Biochemist: The target is a bacterial YchJ-like middle NTF2-like domain-containing protein: MTVSLCPCLSNKTYQTCCKPFHDGVAFPKTAIELMRSRYSAYVLQLTDYLVLSTHPDKQNRGLKESILQSMKDTQWINLKILKSSLGLEIDKIGKVEFQADYINSNNHETLHEISRFKRHKSNWVYYDGIIMNNP

The starting nanobody is: QVQLQESGGGLVQAGGSLRLSCAASGSTFDITAMGWYRQAPGKQRELVAVIGNVQTYYADSVKGRFTISRDNAKNTVYLQMDSLRPEDTAVYYCNATVNKGGRQNYWGQGTQVTVSS

Folding the sequences together gives this model.
């Protein structure tokens, strides 16, 4: 667990970057900020934050267990945001396309996702995503 | 395009140390991870270590003996190999990963490491 720099690659410390979001004392202002805070939560295994930052319509039975399974034996090693659309402070929807590499069972794999974000009670939350798998 | 130049391989007795270097040139700003793989005769290539912009990974077989590090100013990655064993004998390949709408891998030519008992 990295305590000095935030895993989201902001070049800020965790304490001044994602920790306020994870502690619930501040809220991401943009979809990208939310996306980065959720990435940090995956690295730090903060399952409750990942559930709470998911749109209520998508908080179905089994979401927490699904998140826990996705964390099992997975080490995230890099993140690259490819592009985004909308998701600014004035917007109500946003999309972020990213690639995140991980190691699972000594194999270097890539998650390539286009994530959708929406406002719920004025706060950005994750809605769903499309996985861009290779053939 | 990314070009990789490896150095530092050789012959060493068991218990000894070697330091491998891999210098990257070209579109180095696009690199998101660099690492080392190895391939022993008759075996499949295996991951040894990866240093990414978030975390560093080591294969179980090398944890505590090998250290990967990066000099961003020189676009160079290093593999410090200590407490070498005969089973570490292999051709070691440098790898660079670029994530730009797909994952692209670039490989060095390989450098031989031979550990004698």
């Amino acid at each position: 667990m990295t305590v000095s720099l935030c895993p989201c690659l902001s070049n800020k410390t965790y304490q001044t970057c994602c920790k306020p979001f994870h502690d619930g004392v501040a809220f991401p202002k943009t979809a990208i900020e939310l996306m980065r805070s959720r990435y940090s939560a995956y690295v730090l295994q903060l399952t409750d934050y990942l559930v709470l930052s998911t749109h209520p319509d998508k908080q179905n039975r089994g979401l927490k267990e699904s998140i826990l399974q996705s964390m099992k034996d997975t080490q995230w090693i890099n993140l690259k945001i490819l592009k985004s659309s909308l998701g600014l402070e004035i917007d109500k929807i946003g999309k972020v396309e990213f690639q995140a590499d991980y190691i699972n069972s000594n194999n270097h794999e890539t998650l390539h996702e286009i994530s959708r974000f929406k406002r719920h009670k004025s706060n950005w939350v994750y809605y769903d995503g499309i996985i861009m798998n290779n053939p | 395009q990314v070009q990789l130049q490896e150095s530092g391989g050789g012959l060493v007795q068991a218990g000894g140390s070697l330091r491998l270097s891999c210098a990257a040139s070209g579109s180095t700003f696009d690199i998101t991870a660099m690492g080392w793989y190895r391939q022993a005769p008759g075996k499949q290539r295996e991951l040894v270590a990866v240093i990414g912009n978030v975390q560093t990974y080591y294969a179980d077989s090398v944890k505590g003996r090998f250290t990967i590090s990066r000099d961003n100013a020189k676009n160079t990655v290093y593999l410090q190999m200590d407490s070498l064993r005969p089973e570490d004998t292999a051709v070691y390949y440098c790898n660079a990963t670029v994530n730009k709408g797909g994952r692209q891998n670039y490989w060095g030519q390989g450098t031989q490491v031979t550990v004698s008992s």

How does it sit?

Structural biologist: With each chain numbered sequentially, binder residues 53 to 55 in CDR2 hydrogen-bond along the target strand around I77. CDR1 meets target N78, CDR3 reaches target Q99, D101 and H108, and framework L47 rests against target I103 and N106. All structures and outcomes here come from computation, not experiment. Each trial is compared with the reference, the best design so far.

Biochemist: The first trial is V to P at position 54. Binder V54 contacts target L9, Y39, I77 and N78, and pairs backbones with I77.

Structural biologist: That is predicted to be very harmful, leaving no reliable binding pose. Proline lacks an amide hydrogen and restricts the backbone, which probably spoils the strand pairing.

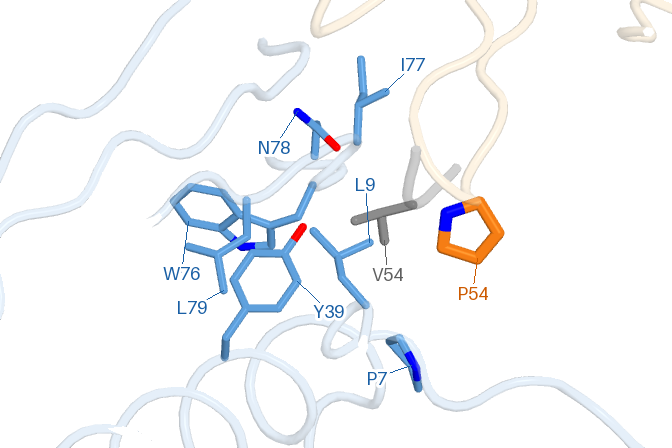
V to P at position 54 near target L9, Y39 and I77, with the old side chain gray, the new one orange and target residues blue. Only one of the repeated predictions is pictured each time, with dashes for its possible hydrogen bonds; the text goes by what most predictions agree on, which may be fewer bonds.

Biochemist: What about N to H at position 99 with R to Q at position 103? Binder N99 hydrogen-bonds to target D101, and binder R103 to target H108.

Structural biologist: The pair is predicted to be harmful. Both new residues bond to target T110, and histidine keeps a bond to target D101, but arginine's hold on target H108 disappears, perhaps the costlier change.

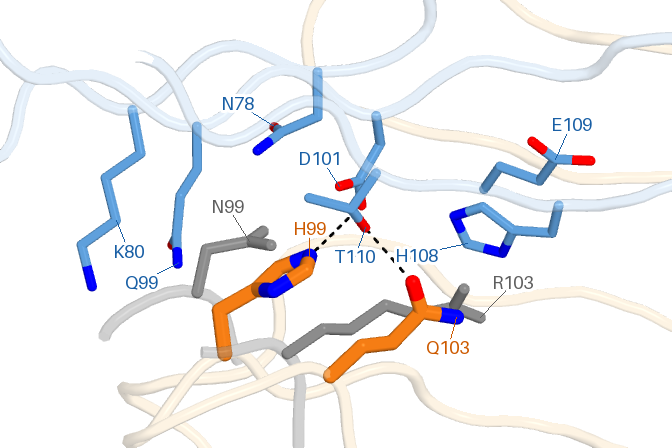
N to H at position 99 and R to Q at position 103, near target D101, H108 and T110.

Biochemist: Next come T to L at position 56 and K to N at position 100. Binder T56 grazes target Q75, while binder K100's backbone bonds to target Q99.

Structural biologist: Together they are predicted to be helpful, and both enter the reference. Binder L56 gains a backbone bond to target Q75, and binder G101 joins N100 in bonding to target Q99. The loops may sit better, though neither replacement can be credited alone.

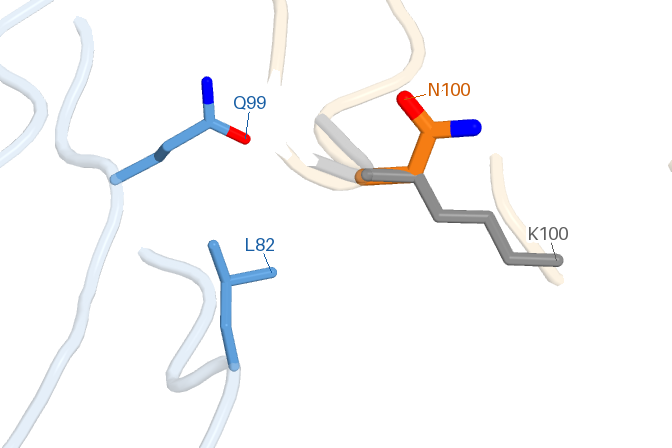
K to N at position 100, near target L82 and Q99.

Biochemist: And N to D at position 99 with G to Y at position 102? The asparagine touches target K80, Q99 and D101; the glycine just brushes target Q99.

Structural biologist: These are predicted to be severely harmful, and no trustworthy pose emerges. Aspartate may repel target D101, or tyrosine may not suit a turn made with glycine.

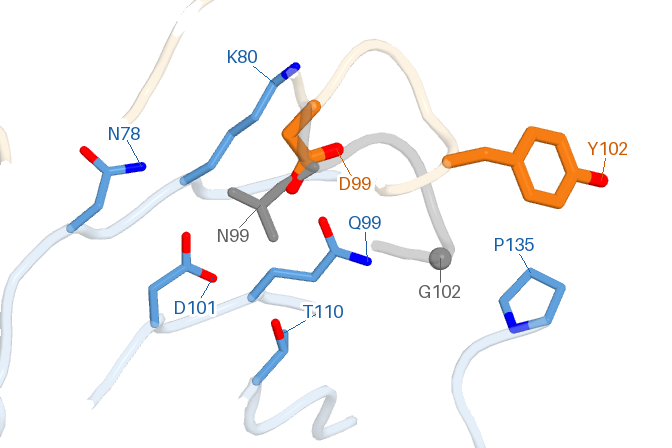
N to D at position 99 and G to Y at position 102, near target Q99 and D101.

Biochemist: How does N to L at position 100 fare? Binder N100 bonds to target Q99 through its backbone.

Structural biologist: It is predicted to be harmful. That bond survives, while binder T32 loses its bond to target N78. The local contacts offer no clear explanation.

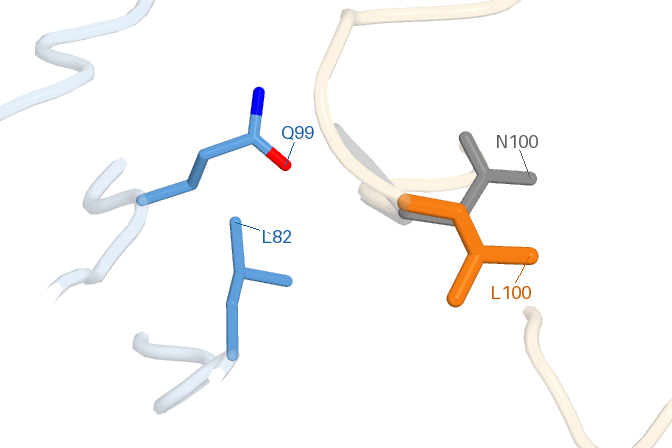
N to L at position 100, near target L82 and Q99.

Biochemist: Then T to S at position 97, where the binder's threonine leans on target H108?

Structural biologist: Removing that methyl group is predicted to be strongly harmful. Serine hardly reaches target H108, and although new bonds form elsewhere, binder N53 and Q55 lose bonds to the backbone of target L79 and I77. The methyl may help seat the whole binder.

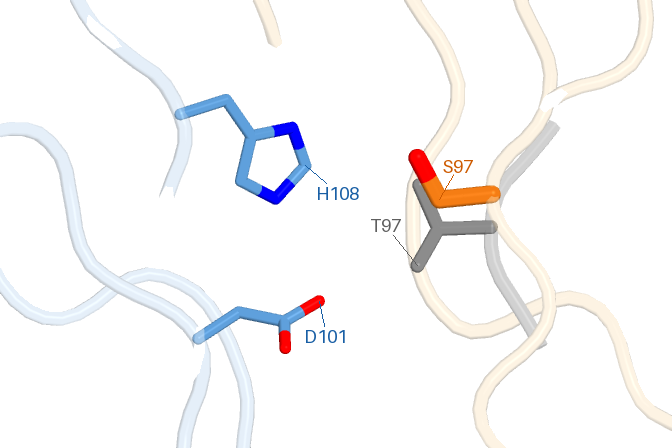
T to S at position 97, near target D101 and H108.

Biochemist: Take G to E at position 52 with R to K at position 103. The glycine skims target I77; the arginine contacts target H108 and T110.

Structural biologist: The combination is predicted to be very harmful, with no dependable pose. Glutamate may crowd hydrophobic target I77, and lysine offers fewer hydrogen-bonding options than arginine.

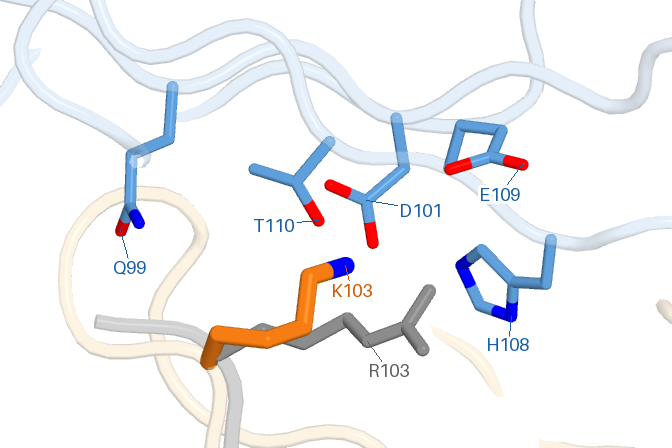
R to K at position 103, overlaid on the reference pose near target H108 and T110.

Biochemist: What of L to S at position 56 and N to R at position 99? They currently bond to target Q75 and D101, respectively.

Structural biologist: This trial is predicted to be harmful. Both bonds go, arginine lies against target Q99 and T110 without forming a salt bridge, and binder T32 leaves target N78. Arginine may be too long for the site.

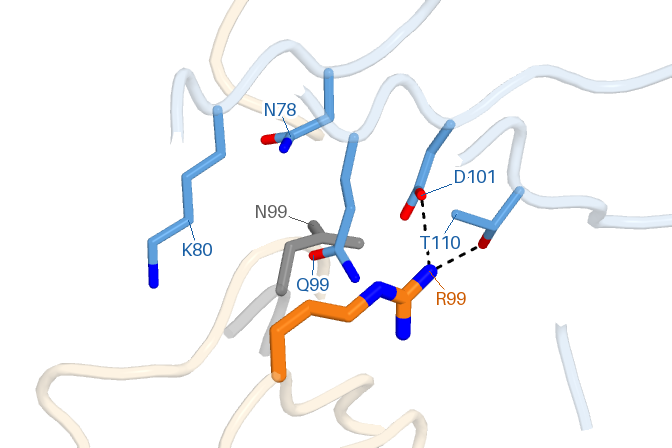
N to R at position 99, near target Q99, D101 and T110.

Biochemist: Now N to D at position 53 and L to Y at position 56. Binder N53 contacts target L9, I77 and N78 and bonds to target L79's backbone; binder L56 bonds to target Q75.

Structural biologist: They are predicted to be highly harmful. Tyrosine keeps the backbone bond, but aspartate trades target L79 for N78, and binder V50 leaves target I77. Aspartate cannot donate a hydrogen bond to a backbone carbonyl, which may explain the shift.

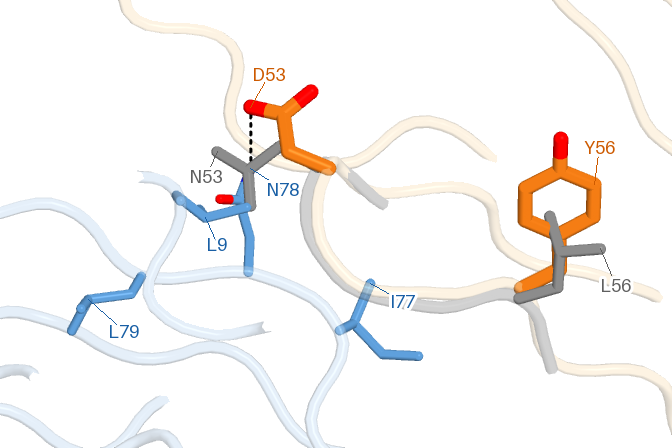
N to D at position 53 and L to Y at position 56, near target I77, N78 and L79.

Biochemist: Suppose G to L at position 52 accompanies N to M at position 53. The glycine is just within reach of target I77, and the asparagine bonds to target I77 and L79.

Structural biologist: That too is predicted to be very harmful; the model finds no convincing pose. Leucine may need more room than exists, and methionine lacks asparagine's polar amide.

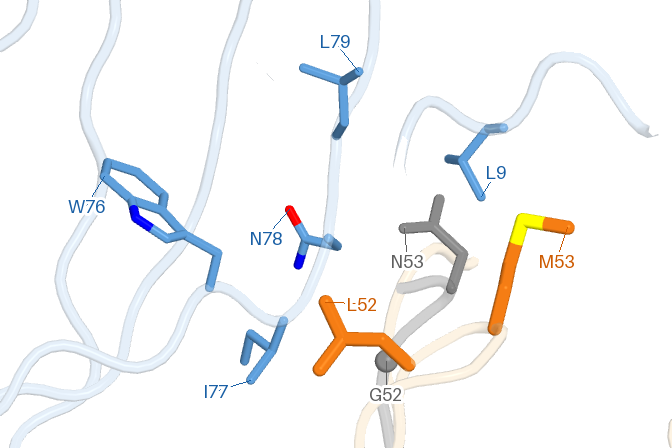
G to L at position 52 and N to M at position 53, overlaid on the reference pose near target I77 and L79.

Biochemist: How about Y to V at position 57 with R to N at position 103? The tyrosine lies against target Q75 and I103 and bonds to target N106; the arginine holds target H108.

Structural biologist: Shortening both is predicted to be severely harmful, and the pose becomes uncertain. Presumably the smaller side chains fall short of those partners.

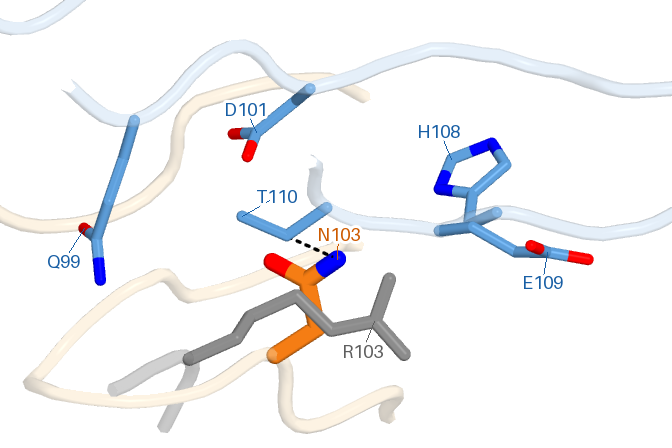
R to N at position 103, near target H108 and T110.

Biochemist: Next is T to Y at position 32 with G to Y at position 102. The threonine bonds to target N78, and the glycine lightly touches target Q99.

Structural biologist: The two tyrosines are predicted to be very harmful, yielding no credible pose. Either ring could be too bulky. Both trials with binder Y102 lose the pose, but neither isolates it.

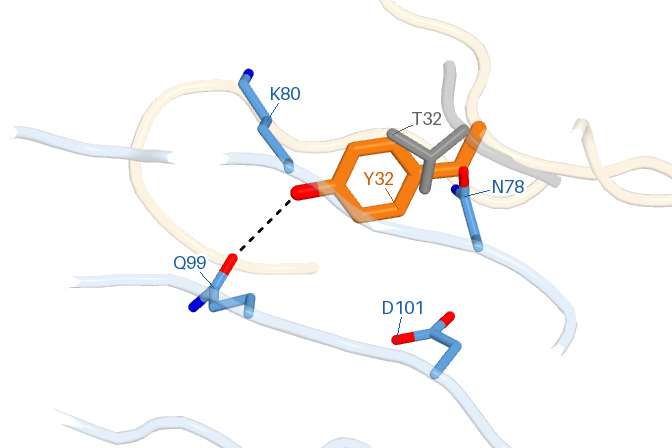
T to Y at position 32, near target N78 and K80.

Biochemist: And Y to D at position 57 with R to K at position 103? Again, the old residues bond to target N106 and H108, respectively.

Structural biologist: The pairing is predicted to be strongly harmful, with no settled pose. Aspartate probably cannot replace the ring against target I103, though lysine may share the blame.

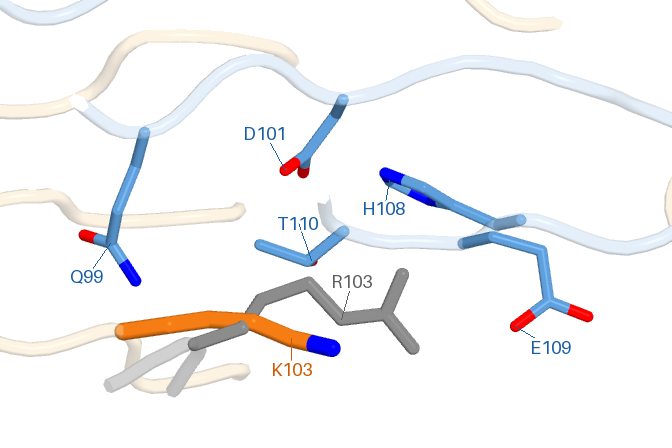
R to K at position 103, superimposed on the reference pose near target H108 and T110.

Biochemist: What does T to D at position 32 do? Binder T32 touches and hydrogen-bonds to target N78.

Structural biologist: It is predicted to be helpful and joins the reference. Aspartate forms a salt bridge with target K80, while binder N53 and Q55 add bonds to target N78 and Q75. A short acid facing the lysine is the likely advantage.

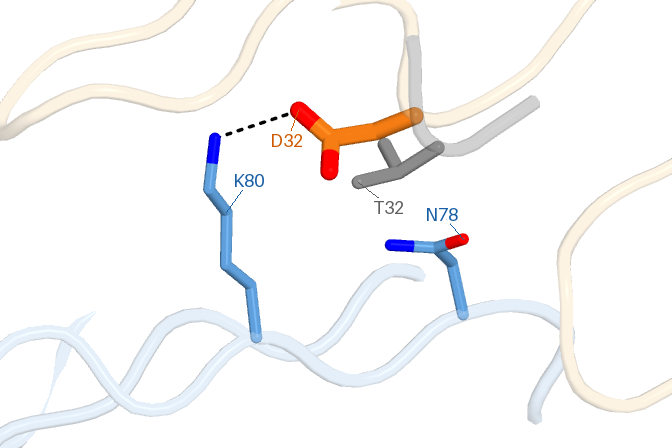
T to D at position 32, near target N78 and K80.

Biochemist: Then N to L at position 99? The asparagine touches target Q99 and bonds to target K80 and D101.

Structural biologist: Leucine is predicted to be harmless, about level with the reference, which keeps asparagine. It retains the backbone bond to target K80 and nestles against target Q99, D101 and T110. Packing by a similarly sized residue may offset the lost bond to target D101.

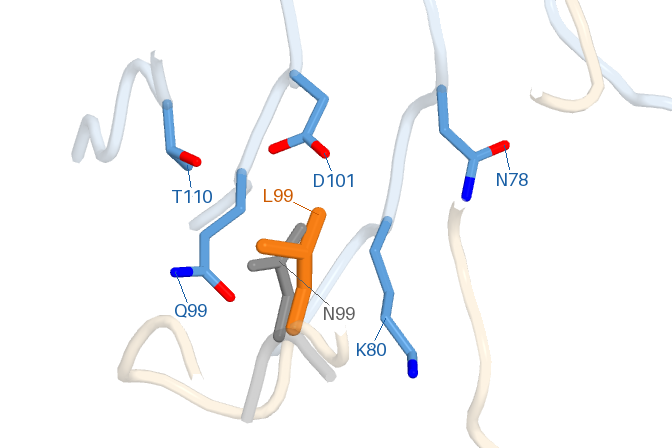
N to L at position 99, near target Q99, D101 and T110.

Biochemist: Consider Q to L at position 55 with N to S at position 100. The glutamine bonds to target Q75 and W76's backbone; the asparagine bonds to target Q99.

Structural biologist: These are predicted to be very harmful, and no reliable pose remains. Leucine cannot make side-chain hydrogen bonds along the strand, although serine may also contribute.

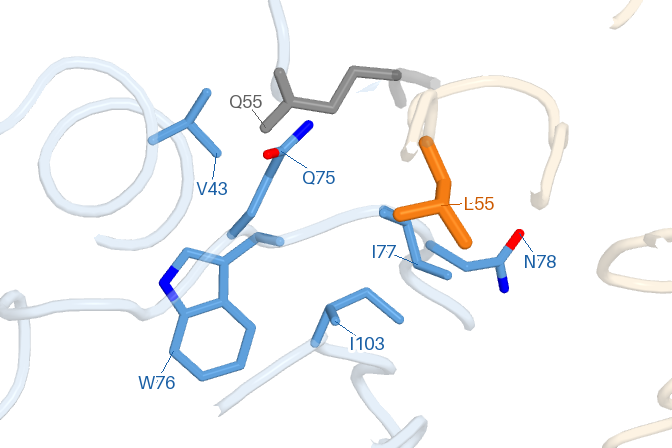
Q to L at position 55, overlaid on the reference pose near target Q75, W76 and I77.

Biochemist: What about N to R at position 53 and N to K at position 100? The former bonds to target I77, N78 and L79, the latter to target Q99.

Structural biologist: Jointly they are predicted to be highly harmful. Arginine still touches target L9 and N78 but loses all the asparagine's hydrogen bonds, and lysine scarcely meets target Q99. Arginine's length probably disturbs the strand pairing.

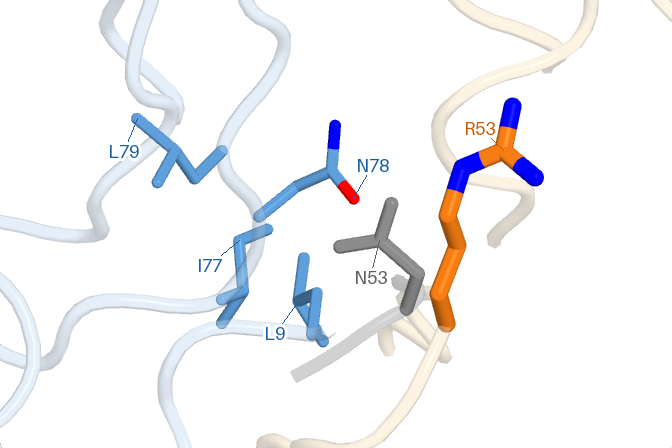
N to R at position 53, near target I77, N78 and L79.

Biochemist: And D to S at position 30 with A to V at position 33? These barely reach target K80 and H108, respectively.

Structural biologist: The pair is predicted to be helpful, and both are kept. Serine remains peripheral, whereas valine fits against target I77, N78, D101 and H108. Filling that space plausibly explains the gain, though valine is never tried alone.

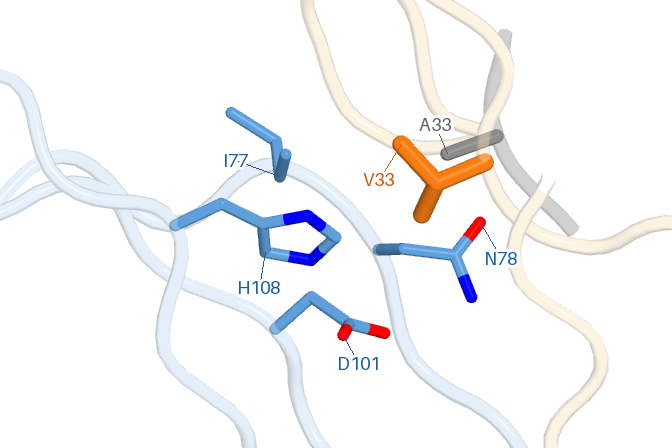
A to V at position 33, near target I77, N78, D101 and H108.

Biochemist: Which design is best overall, and what does this target want?

Structural biologist: The best carries binder S30, D32, V33, L56 and N100, and is predicted to be far better than the start, with a confidently modelled interface: QVQLQESGGGLVQAGGSLRLSCAASGSTFSIDVMGWYRQAPGKQRELVAVIGNVQLYYADSVKGRFTISRDNAKNTVYLQMDSLRPEDTAVYYCNATVNNGGRQNYWGQGTQVTVSS

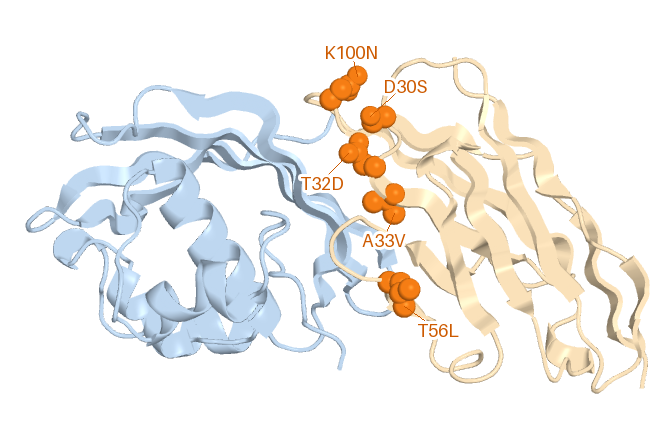
The final complex, with the target pale blue, the binder pale orange and side chains that differ from the start as orange spheres.

The predictions favor CDR2 paired along target I77, with binder N53 and Q55 supplying hydrogen-bonding amides and V54 providing hydrophobic packing. In CDR1, they favor an acid at position 32 facing target K80 and probably a small branched residue at 33. Binder T97 and R103 hold target H108, and binder Y57 covers target I103. Binder position 99 accepts asparagine or leucine, while 100 does better with asparagine than leucine.

They argue against proline at binder position 54 and serine at 97. More tentatively, since those replacements come in pairs, they disfavor enlarging binder glycines 52 and 102, placing a charge at 53 or 99, or shortening binder Y57 and R103.